# Changes to a minibinder against UPF0225 protein HALO4296

The target is UPF0225 protein HALO4296, from Gammaproteobacteria.

Target sequence: MTPTTDLSCPCGSHLTLEQCCGRYHQGELAPTPEALMRSRYAAFVLGLTDYLLATWHPSTRPGELTPDPEAEWKSLSIVAAEPPREDTGYVHFKACFYERGREQGGAKKRWHVLEEVSRFVKEQQRWWYIDGTPTLSRLKPGRNDPCLCGSGRKLKRCCGG

Starting binder sequence: GIITVTKKEFEEAMEELENLRKEGKTSKAKLIYPSADSKGNPFNLRSYIKDGERYYVIYHVIN

All structures and outcomes here are computed predictions, not laboratory measurements.

## Aspartate 37 to isoleucine, arginine 54 to lysine

On the binder's second strand, Asp37 grazes target Thr60 and Asp131; on its fourth, Arg54 forms a salt bridge with target Glu99. The predicted outcome for binding is a steep decline, so the starting sequence remains the working design. No reliable pose emerges. Lysine keeps the charge but may pair less well with the glutamate, or isoleucine may suit its polar surroundings poorly.

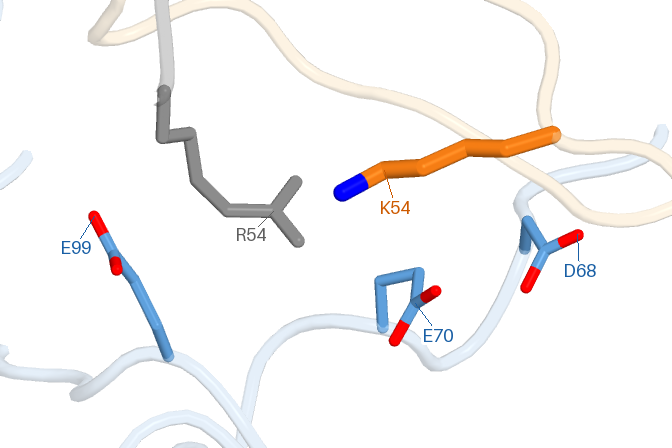
Arginine 54 to lysine, overlaid on the earlier pose near target Glu99, with the old side chain gray, the new one orange and target residues blue. In every panel, a dashed line is a polar contact in that particular model; the text goes by what most predictions agree on, which may be fewer bonds.

## Lysine 28 to arginine, tyrosine 56 to methionine

Binder Lys28, in a loop, has no lasting target contact. Tyr56, on the fourth strand, packs against target Phe97, Glu99, His112 and Leu136 and hydrogen-bonds to Glu99. Predicted affinity comes out ahead, and this variant becomes the working design. Met56 keeps the packing without the hydrogen bond, Arg28 finds no regular partner, and binder Ile32 gains target Ala71. Flexible methionine seems to fit, but the contacts do not show which change helps.

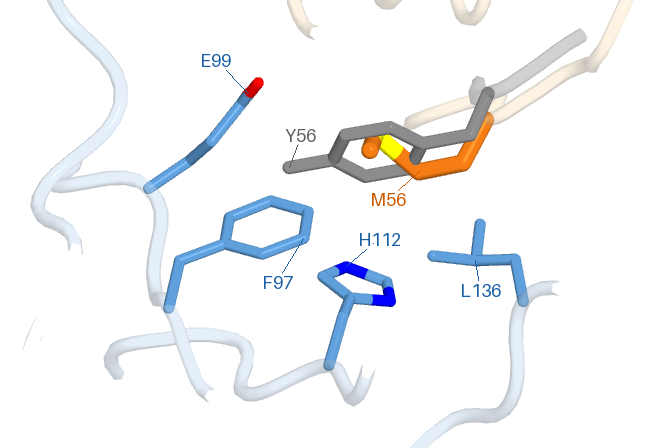
Tyrosine 56 to methionine, with target Phe97, Glu99, His112 and Leu136.

## Lysine 30 to methionine, tyrosine 33 to leucine

Both sit on the binder's second strand. Lys30 lies against target Asp68 and forms a salt bridge with Glu70; Tyr33 packs on target Phe44, Leu114 and Glu116, hydrogen-bonding to the last. The computed verdict is sharply reduced binding, and the pair is dropped. The model cannot place the binder confidently, plausibly because a charge, a hydroxyl and an aromatic ring disappear together.

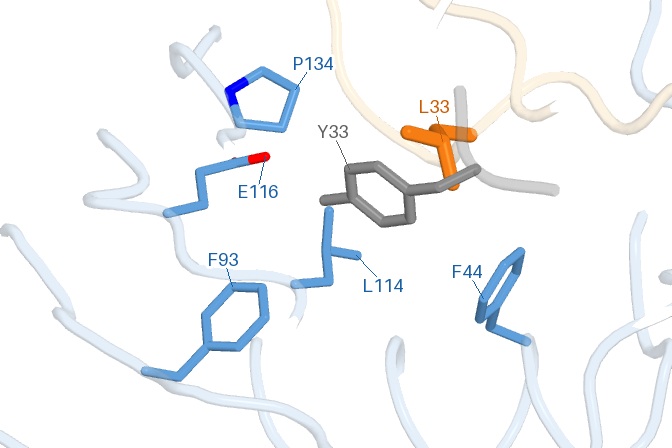
Tyrosine 33 to leucine, with target Phe44, Leu114 and Glu116.

## Alanine 29 to isoleucine, lysine 30 to phenylalanine

The binder's loop residue Ala29 makes no consistent contact, while Lys30 meets target Asp68 and Glu70. This variant is predicted to bind far worse and is set aside. Neither new side chain engages the target, although binder Ser38 gains a backbone hydrogen bond to target Asp131. An uncharged ring is probably a poor substitute for lysine beside two acidic residues.

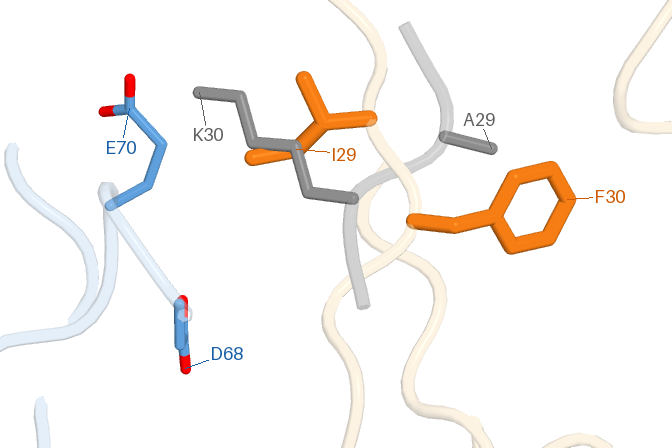
Lysine 30 to phenylalanine and alanine 29 to isoleucine, with target Asp68 and Glu70.

## Alanine 36 to leucine, serine 47 to asparagine

Binder Ala36 shares a backbone hydrogen bond with target Gly132, and Ser47, on the third strand, hydrogen-bonds to target Glu99. For predicted binding, the changes are strongly detrimental, and neither is kept. No dependable pose results. Both side chains grow, so either might crowd a close approach.

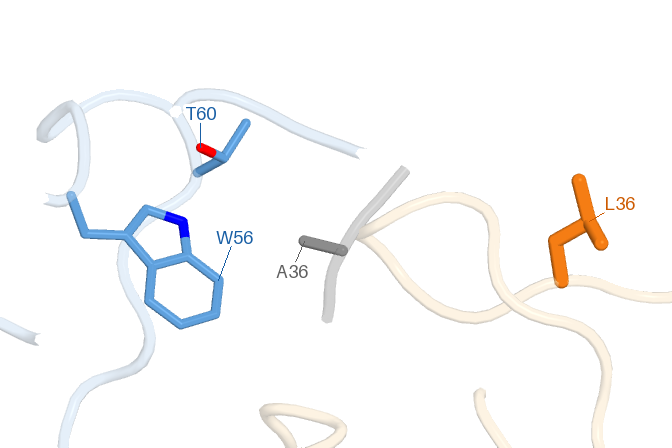
Alanine 36 to leucine, overlaid on the earlier pose, with target Trp56 and Thr60.

## Lysine 30 to serine, isoleucine 58 to tryptophan

Binder Lys30 pairs with target Glu70, and Ile58, on the fourth strand, rests on target Pro134 and Thr135. Computed against the working design, the outcome is heavily negative, so both are discarded. Ser30 touches only target Asp68, while Trp58 adds target Leu114 and Leu136. The wider packing may fail to repay the lost salt bridge, or may itself be a strained fit.

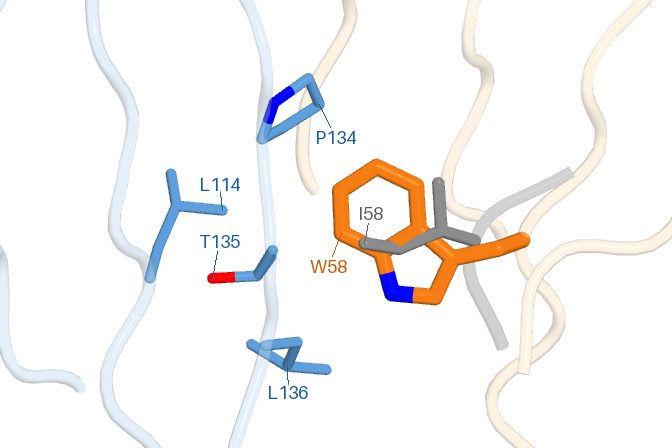
Isoleucine 58 to tryptophan, with target Leu114, Pro134, Thr135 and Leu136.

## Leucine 31 to phenylalanine, isoleucine 58 to leucine

Binder Leu31 packs on target Pro67 and bonds backbone to backbone with Asp68; Ile58 covers target Pro134 and Thr135. The expected outcome is a large decline, and the working design stands. Phe31 reaches target Phe44 but loses the backbone bond, and Leu58 trades target Thr135 for Leu136. Binder Gly1 and Ile32 find new contacts, but Ile32 leaves target Ala71 and Phe97, and the Lys30 salt bridge breaks. The second strand appears to have shifted.

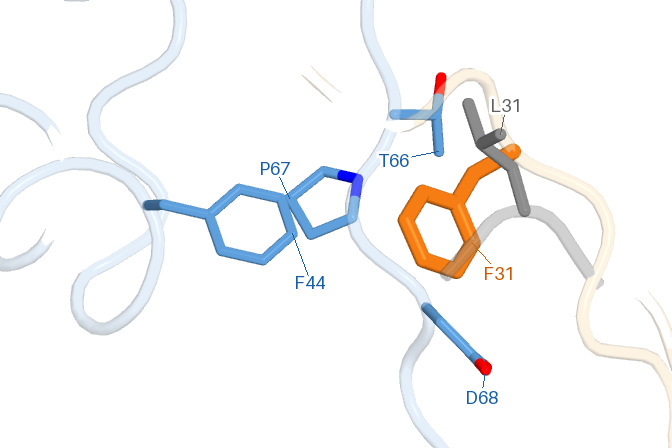
Leucine 31 to phenylalanine, with target Phe44, Pro67 and Asp68.

## Phenylalanine 43 to tyrosine, methionine 56 to tyrosine

Phe43, on the binder's third strand, packs on target Pro134, and Met56 lies against target Phe97, Glu99, His112 and Leu136. Modelled affinity comes out ahead, making this the working design, with Arg28 retained. Tyr43 keeps the proline contact and adds packing and a hydrogen bond to target Thr133. Tyr56 restores the hydrogen bond to target Glu99. Each hydroxyl finds a partner, which likely helps, though their shares cannot be separated.

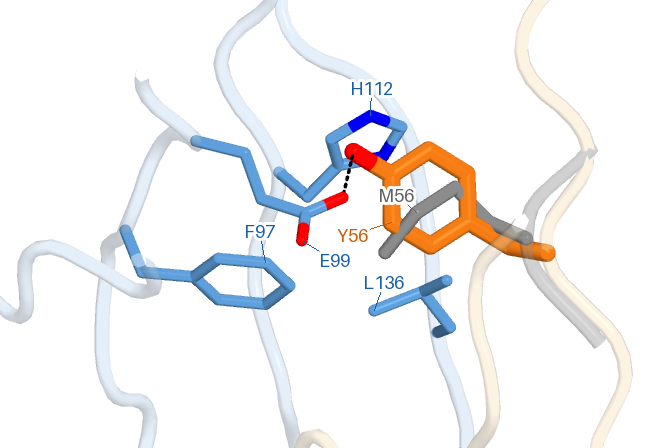
Methionine 56 to tyrosine, with target Phe97, Glu99, His112 and Leu136.

## Lysine 30 to phenylalanine, serine 38 to lysine

Binder Lys30 holds its salt bridge to target Glu70, and Ser38, in a loop, brushes target Thr60, Arg119 and Asp131. The predicted verdict is greatly reduced binding, and neither change survives. The pose is uncertain. Losing the charge at binder position 30 is again a suspect, though Lys38 could also be repelled by target Arg119.

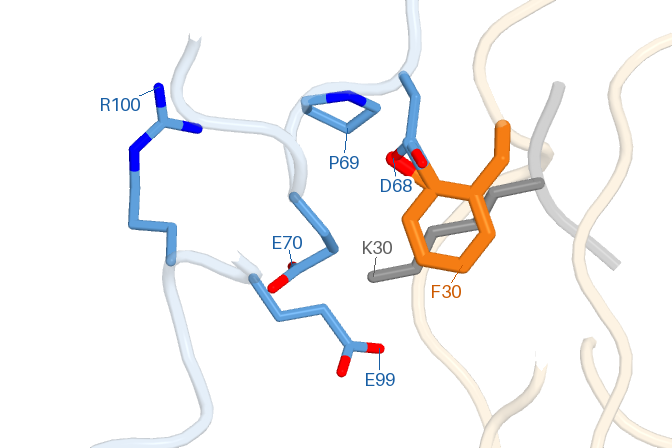
Lysine 30 to phenylalanine, with target Asp68 and Glu70.

## Serine 35 to alanine, proline 42 to leucine

Binder Ser35 now hydrogen-bonds to the backbone of target Gly132, while Pro42, on the third strand, has no regular contact. The variant is predicted to bind about the same and is not adopted. Ala35 packs on target Pro134, and Leu42 on target Pro62. New nonpolar contact may offset the lost hydrogen bond, or that bond may matter little.

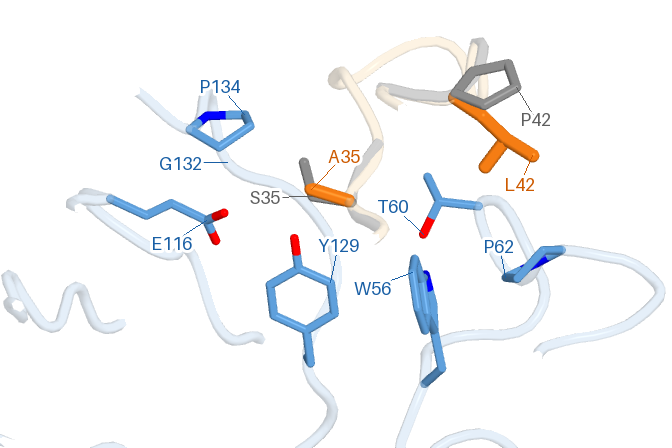
Serine 35 to alanine and proline 42 to leucine, with target Pro62, Gly132 and Pro134.

## Tyrosine 43 to asparagine, arginine 54 to glutamate

Binder Tyr43 engages target Thr133 and Pro134, and Arg54 pairs with target Glu99. In the prediction, the changes are severely detrimental to binding, and both are dropped. No trustworthy pose is found. Glu54 would face a like charge, and asparagine lacks a ring to lay against the proline; either could be responsible.

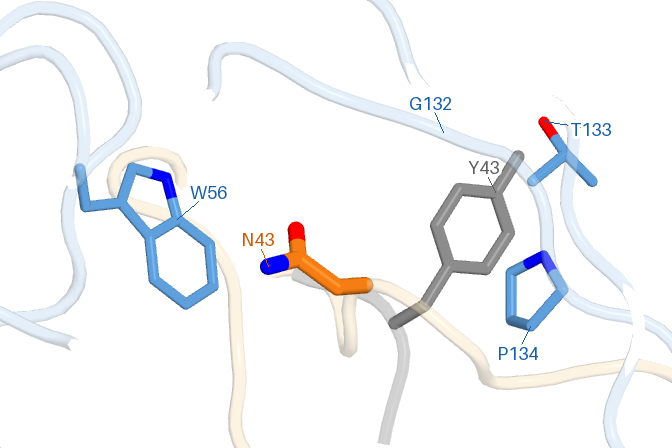
Tyrosine 43 to asparagine, overlaid on the earlier pose, with target Thr133 and Pro134.

## Proline 34 to arginine, serine 38 to tryptophan

Binder Pro34 nestles against target Phe44, Trp56 and Leu65, whereas Ser38 only skims the target. The computed outcome is strongly negative for binding, leaving the working design as it is. The binder has no convincing placement. A long, charged arginine probably suits that hydrophobic patch badly, and tryptophan's bulk may add to the trouble.

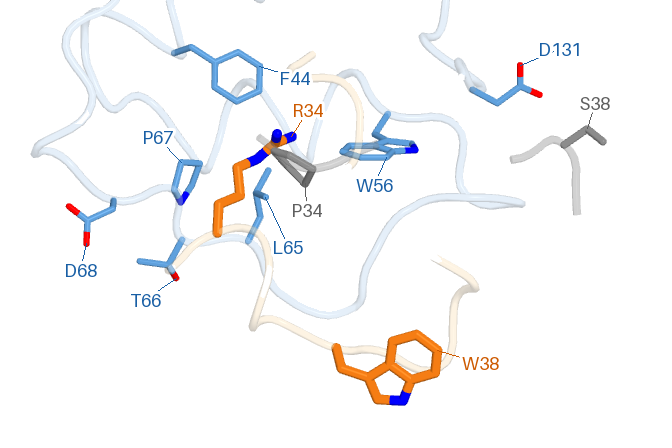
Proline 34 to arginine and serine 38 to tryptophan, overlaid on the earlier pose, with target Phe44, Trp56, Leu65 and Asp131.

## Lysine 30 to serine, leucine 31 to glutamine

These binder neighbors hold a target loop, Lys30 at Asp68 and Glu70, Leu31 at Pro67 and Asp68. Predicted binding falls steeply, and the variant is discarded. Ser30 loses the salt bridge. Gln31 keeps the backbone bond but swaps proline packing for a hydrogen bond to the target's Thr66 backbone. Binder Arg54 picks up target Glu70, Ile32 moves from target Ala71 and Phe97 to Asp68, and binder Leu45 leaves target Leu136. The new polar contacts apparently cannot replace what is lost.

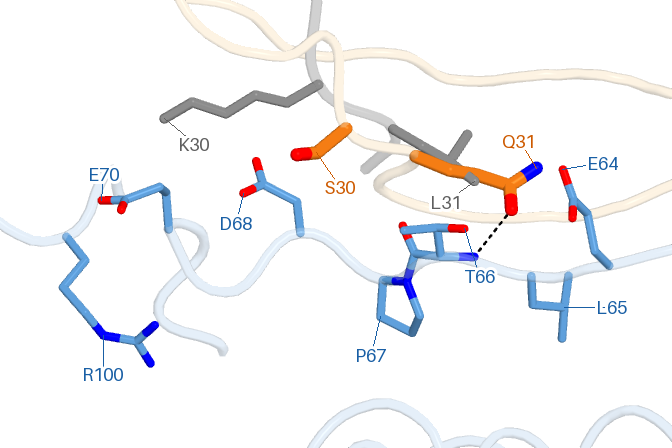
Leucine 31 to glutamine and lysine 30 to serine, with target Thr66, Pro67, Asp68 and Glu70.

## Arginine 28 to phenylalanine, isoleucine 32 to lysine

In the working design, Arg28 forms a salt bridge with target Asp68, and Ile32 packs against target Ala71, Trp73, Phe97 and Glu99. Expected affinity comes out far behind, so neither change is kept. No pose can be trusted. The variant probably suffers from removing a charge beside an acidic loop, from pushing one into a largely hydrophobic site, or both.

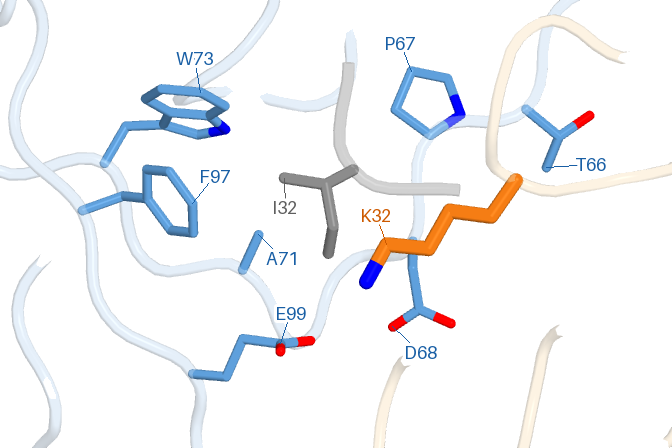
Isoleucine 32 to lysine, overlaid on the earlier pose, with target Ala71, Trp73, Phe97 and Glu99.

## Serine 47 to alanine, glycine 52 to tryptophan

Binder Ser47 hydrogen-bonds to target Glu99, and Gly52 sits in a loop without steady contact. The modelled verdict is much weaker binding, and the pair is set aside. The complex is not confidently resolved. Alanine cannot make the hydrogen bond, and replacing glycine may strain the turn into the binder's fourth strand.

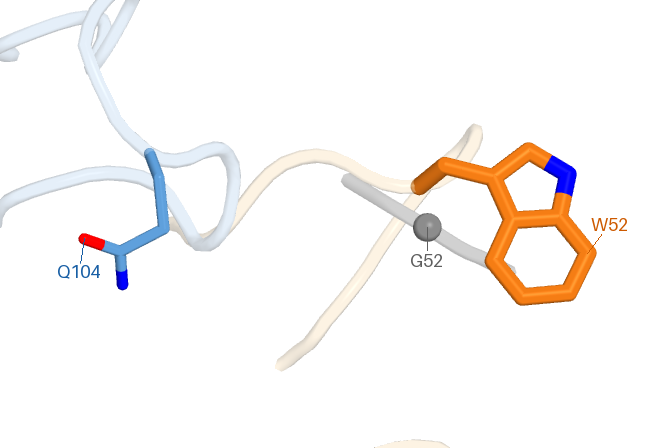
Glycine 52 to tryptophan, with target Gln104.

## Tyrosine 43 to leucine, tyrosine 56 to leucine

Both binder tyrosines combine packing with a hydrogen bond, Tyr43 to target Thr133 and Tyr56 to target Glu99. The variant is predicted to bind far worse, so the tyrosines stay. Leu43 keeps only target Pro134; Leu56 keeps target Phe97, His112 and Leu136 but loses Glu99 entirely. Binder Ile32 and Ser35 also lose contacts. Since an earlier working design had neither hydroxyl, leucine's shorter, branched shape is a likelier cause than the missing bonds alone.

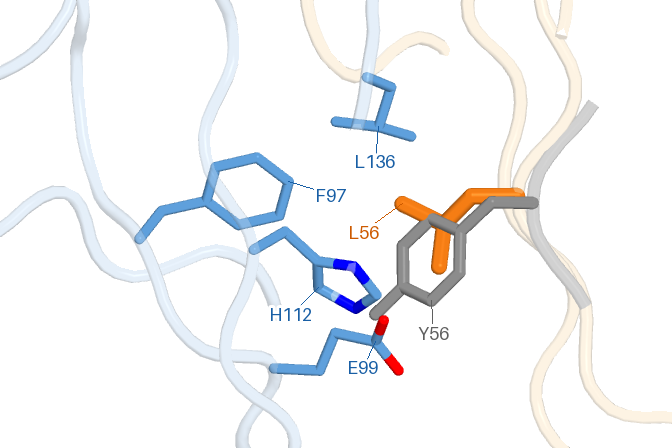
Tyrosine 56 to leucine, with target Phe97, Glu99, His112 and Leu136.

## Leucine 31 to arginine, aspartate 37 to asparagine

Binder Leu31 contacts target Pro67 and the Asp68 backbone; Asp37 lightly touches target Thr60 and Asp131. For computed binding, the changes are highly detrimental, and both are dropped. No reliable pose appears. Arginine may fit the proline poorly despite the acidic residues nearby, but the milder asparagine change cannot be cleared.

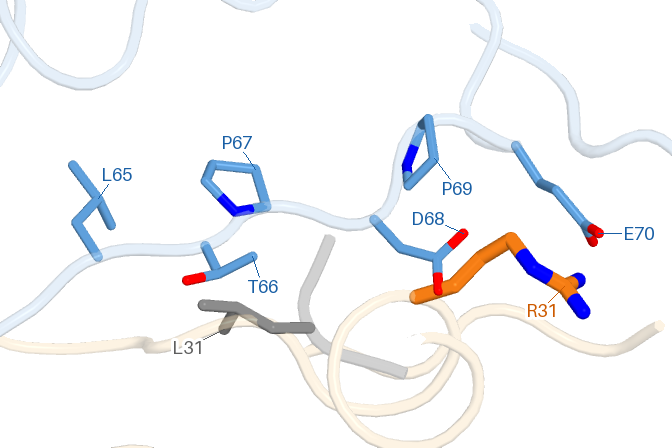
Leucine 31 to arginine, overlaid on the earlier pose, with target Pro67, Asp68 and Glu70.

## Tyrosine 33 to phenylalanine, isoleucine 58 to serine

Binder Tyr33 packs among target Phe44, Trp73, Leu114 and Pro134 and hydrogen-bonds to Glu116; Ile58 rests on target Pro134 and Thr135. Against the working design, the predicted outcome is strongly negative, and neither change is adopted. The binder's position is uncertain. Phenylalanine would leave the glutamate without its hydroxyl partner, and serine offers little packing, so either loss could explain it.

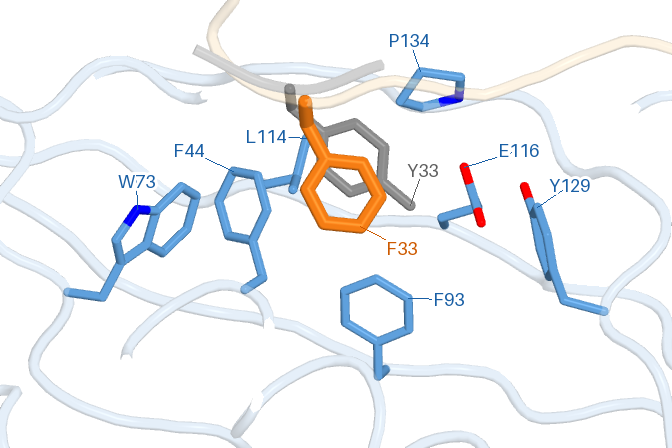
Tyrosine 33 to phenylalanine, with target Phe44, Trp73, Leu114 and Glu116.

## The resulting design

The best design carries two net changes, lysine 28 to arginine and phenylalanine 43 to tyrosine. It is predicted to bind far better than the start, with a confidently modelled interface.

Final binder sequence: GIITVTKKEFEEAMEELENLRKEGKTSRAKLIYPSADSKGNPYNLRSYIKDGERYYVIYHVIN

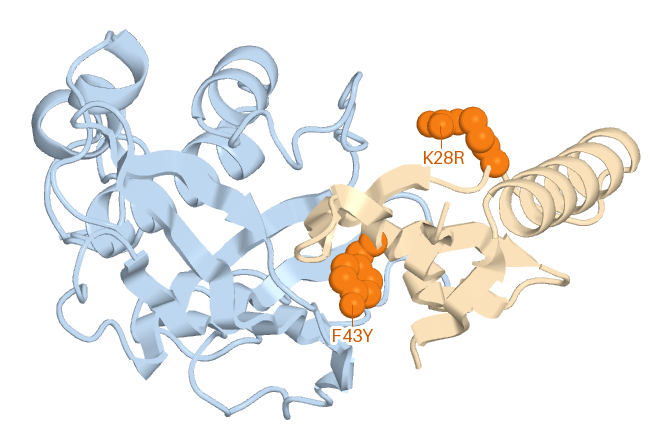
The whole final complex, target pale blue and binder pale orange, with side chains that differ from the start as orange spheres.

## What this target wants from a binder

Changes came in pairs, so single-position preferences are inferences. The predictions favor a second strand held by backbone hydrogen bonds, from binder Leu31 to target Asp68 and from binder Ala36 to target Gly132. Between them, binder Leu31, Ile32 and Pro34 supply compact hydrophobic side chains for the target's Pro67, Trp73, Phe97, Phe44 and Trp56, and binder Tyr33 adds a ring with a hydroxyl for target Glu116.

They also favor positive charge opposite the target's acidic residues: binder Arg28 at Asp68, Lys30 at Glu70 and Arg54 at Glu99. Every variant lacking Lys30 is predicted to bind far worse. Target Glu99 also takes hydrogen bonds from binder Ser47 and Tyr56, and binder Glu53 pairs with target Arg110.

Along the target's stretch from Thr133 to Leu136, the models favor binder Tyr43, Leu45, Ile58 and Tyr56, with methionine workable at 56. Binder positions 35 and 42 look tolerant. The predictions argue against charged side chains at hydrophobic sites, leucine in place of the tyrosines, and added bulk that displaces existing hydrogen bonds or salt bridges.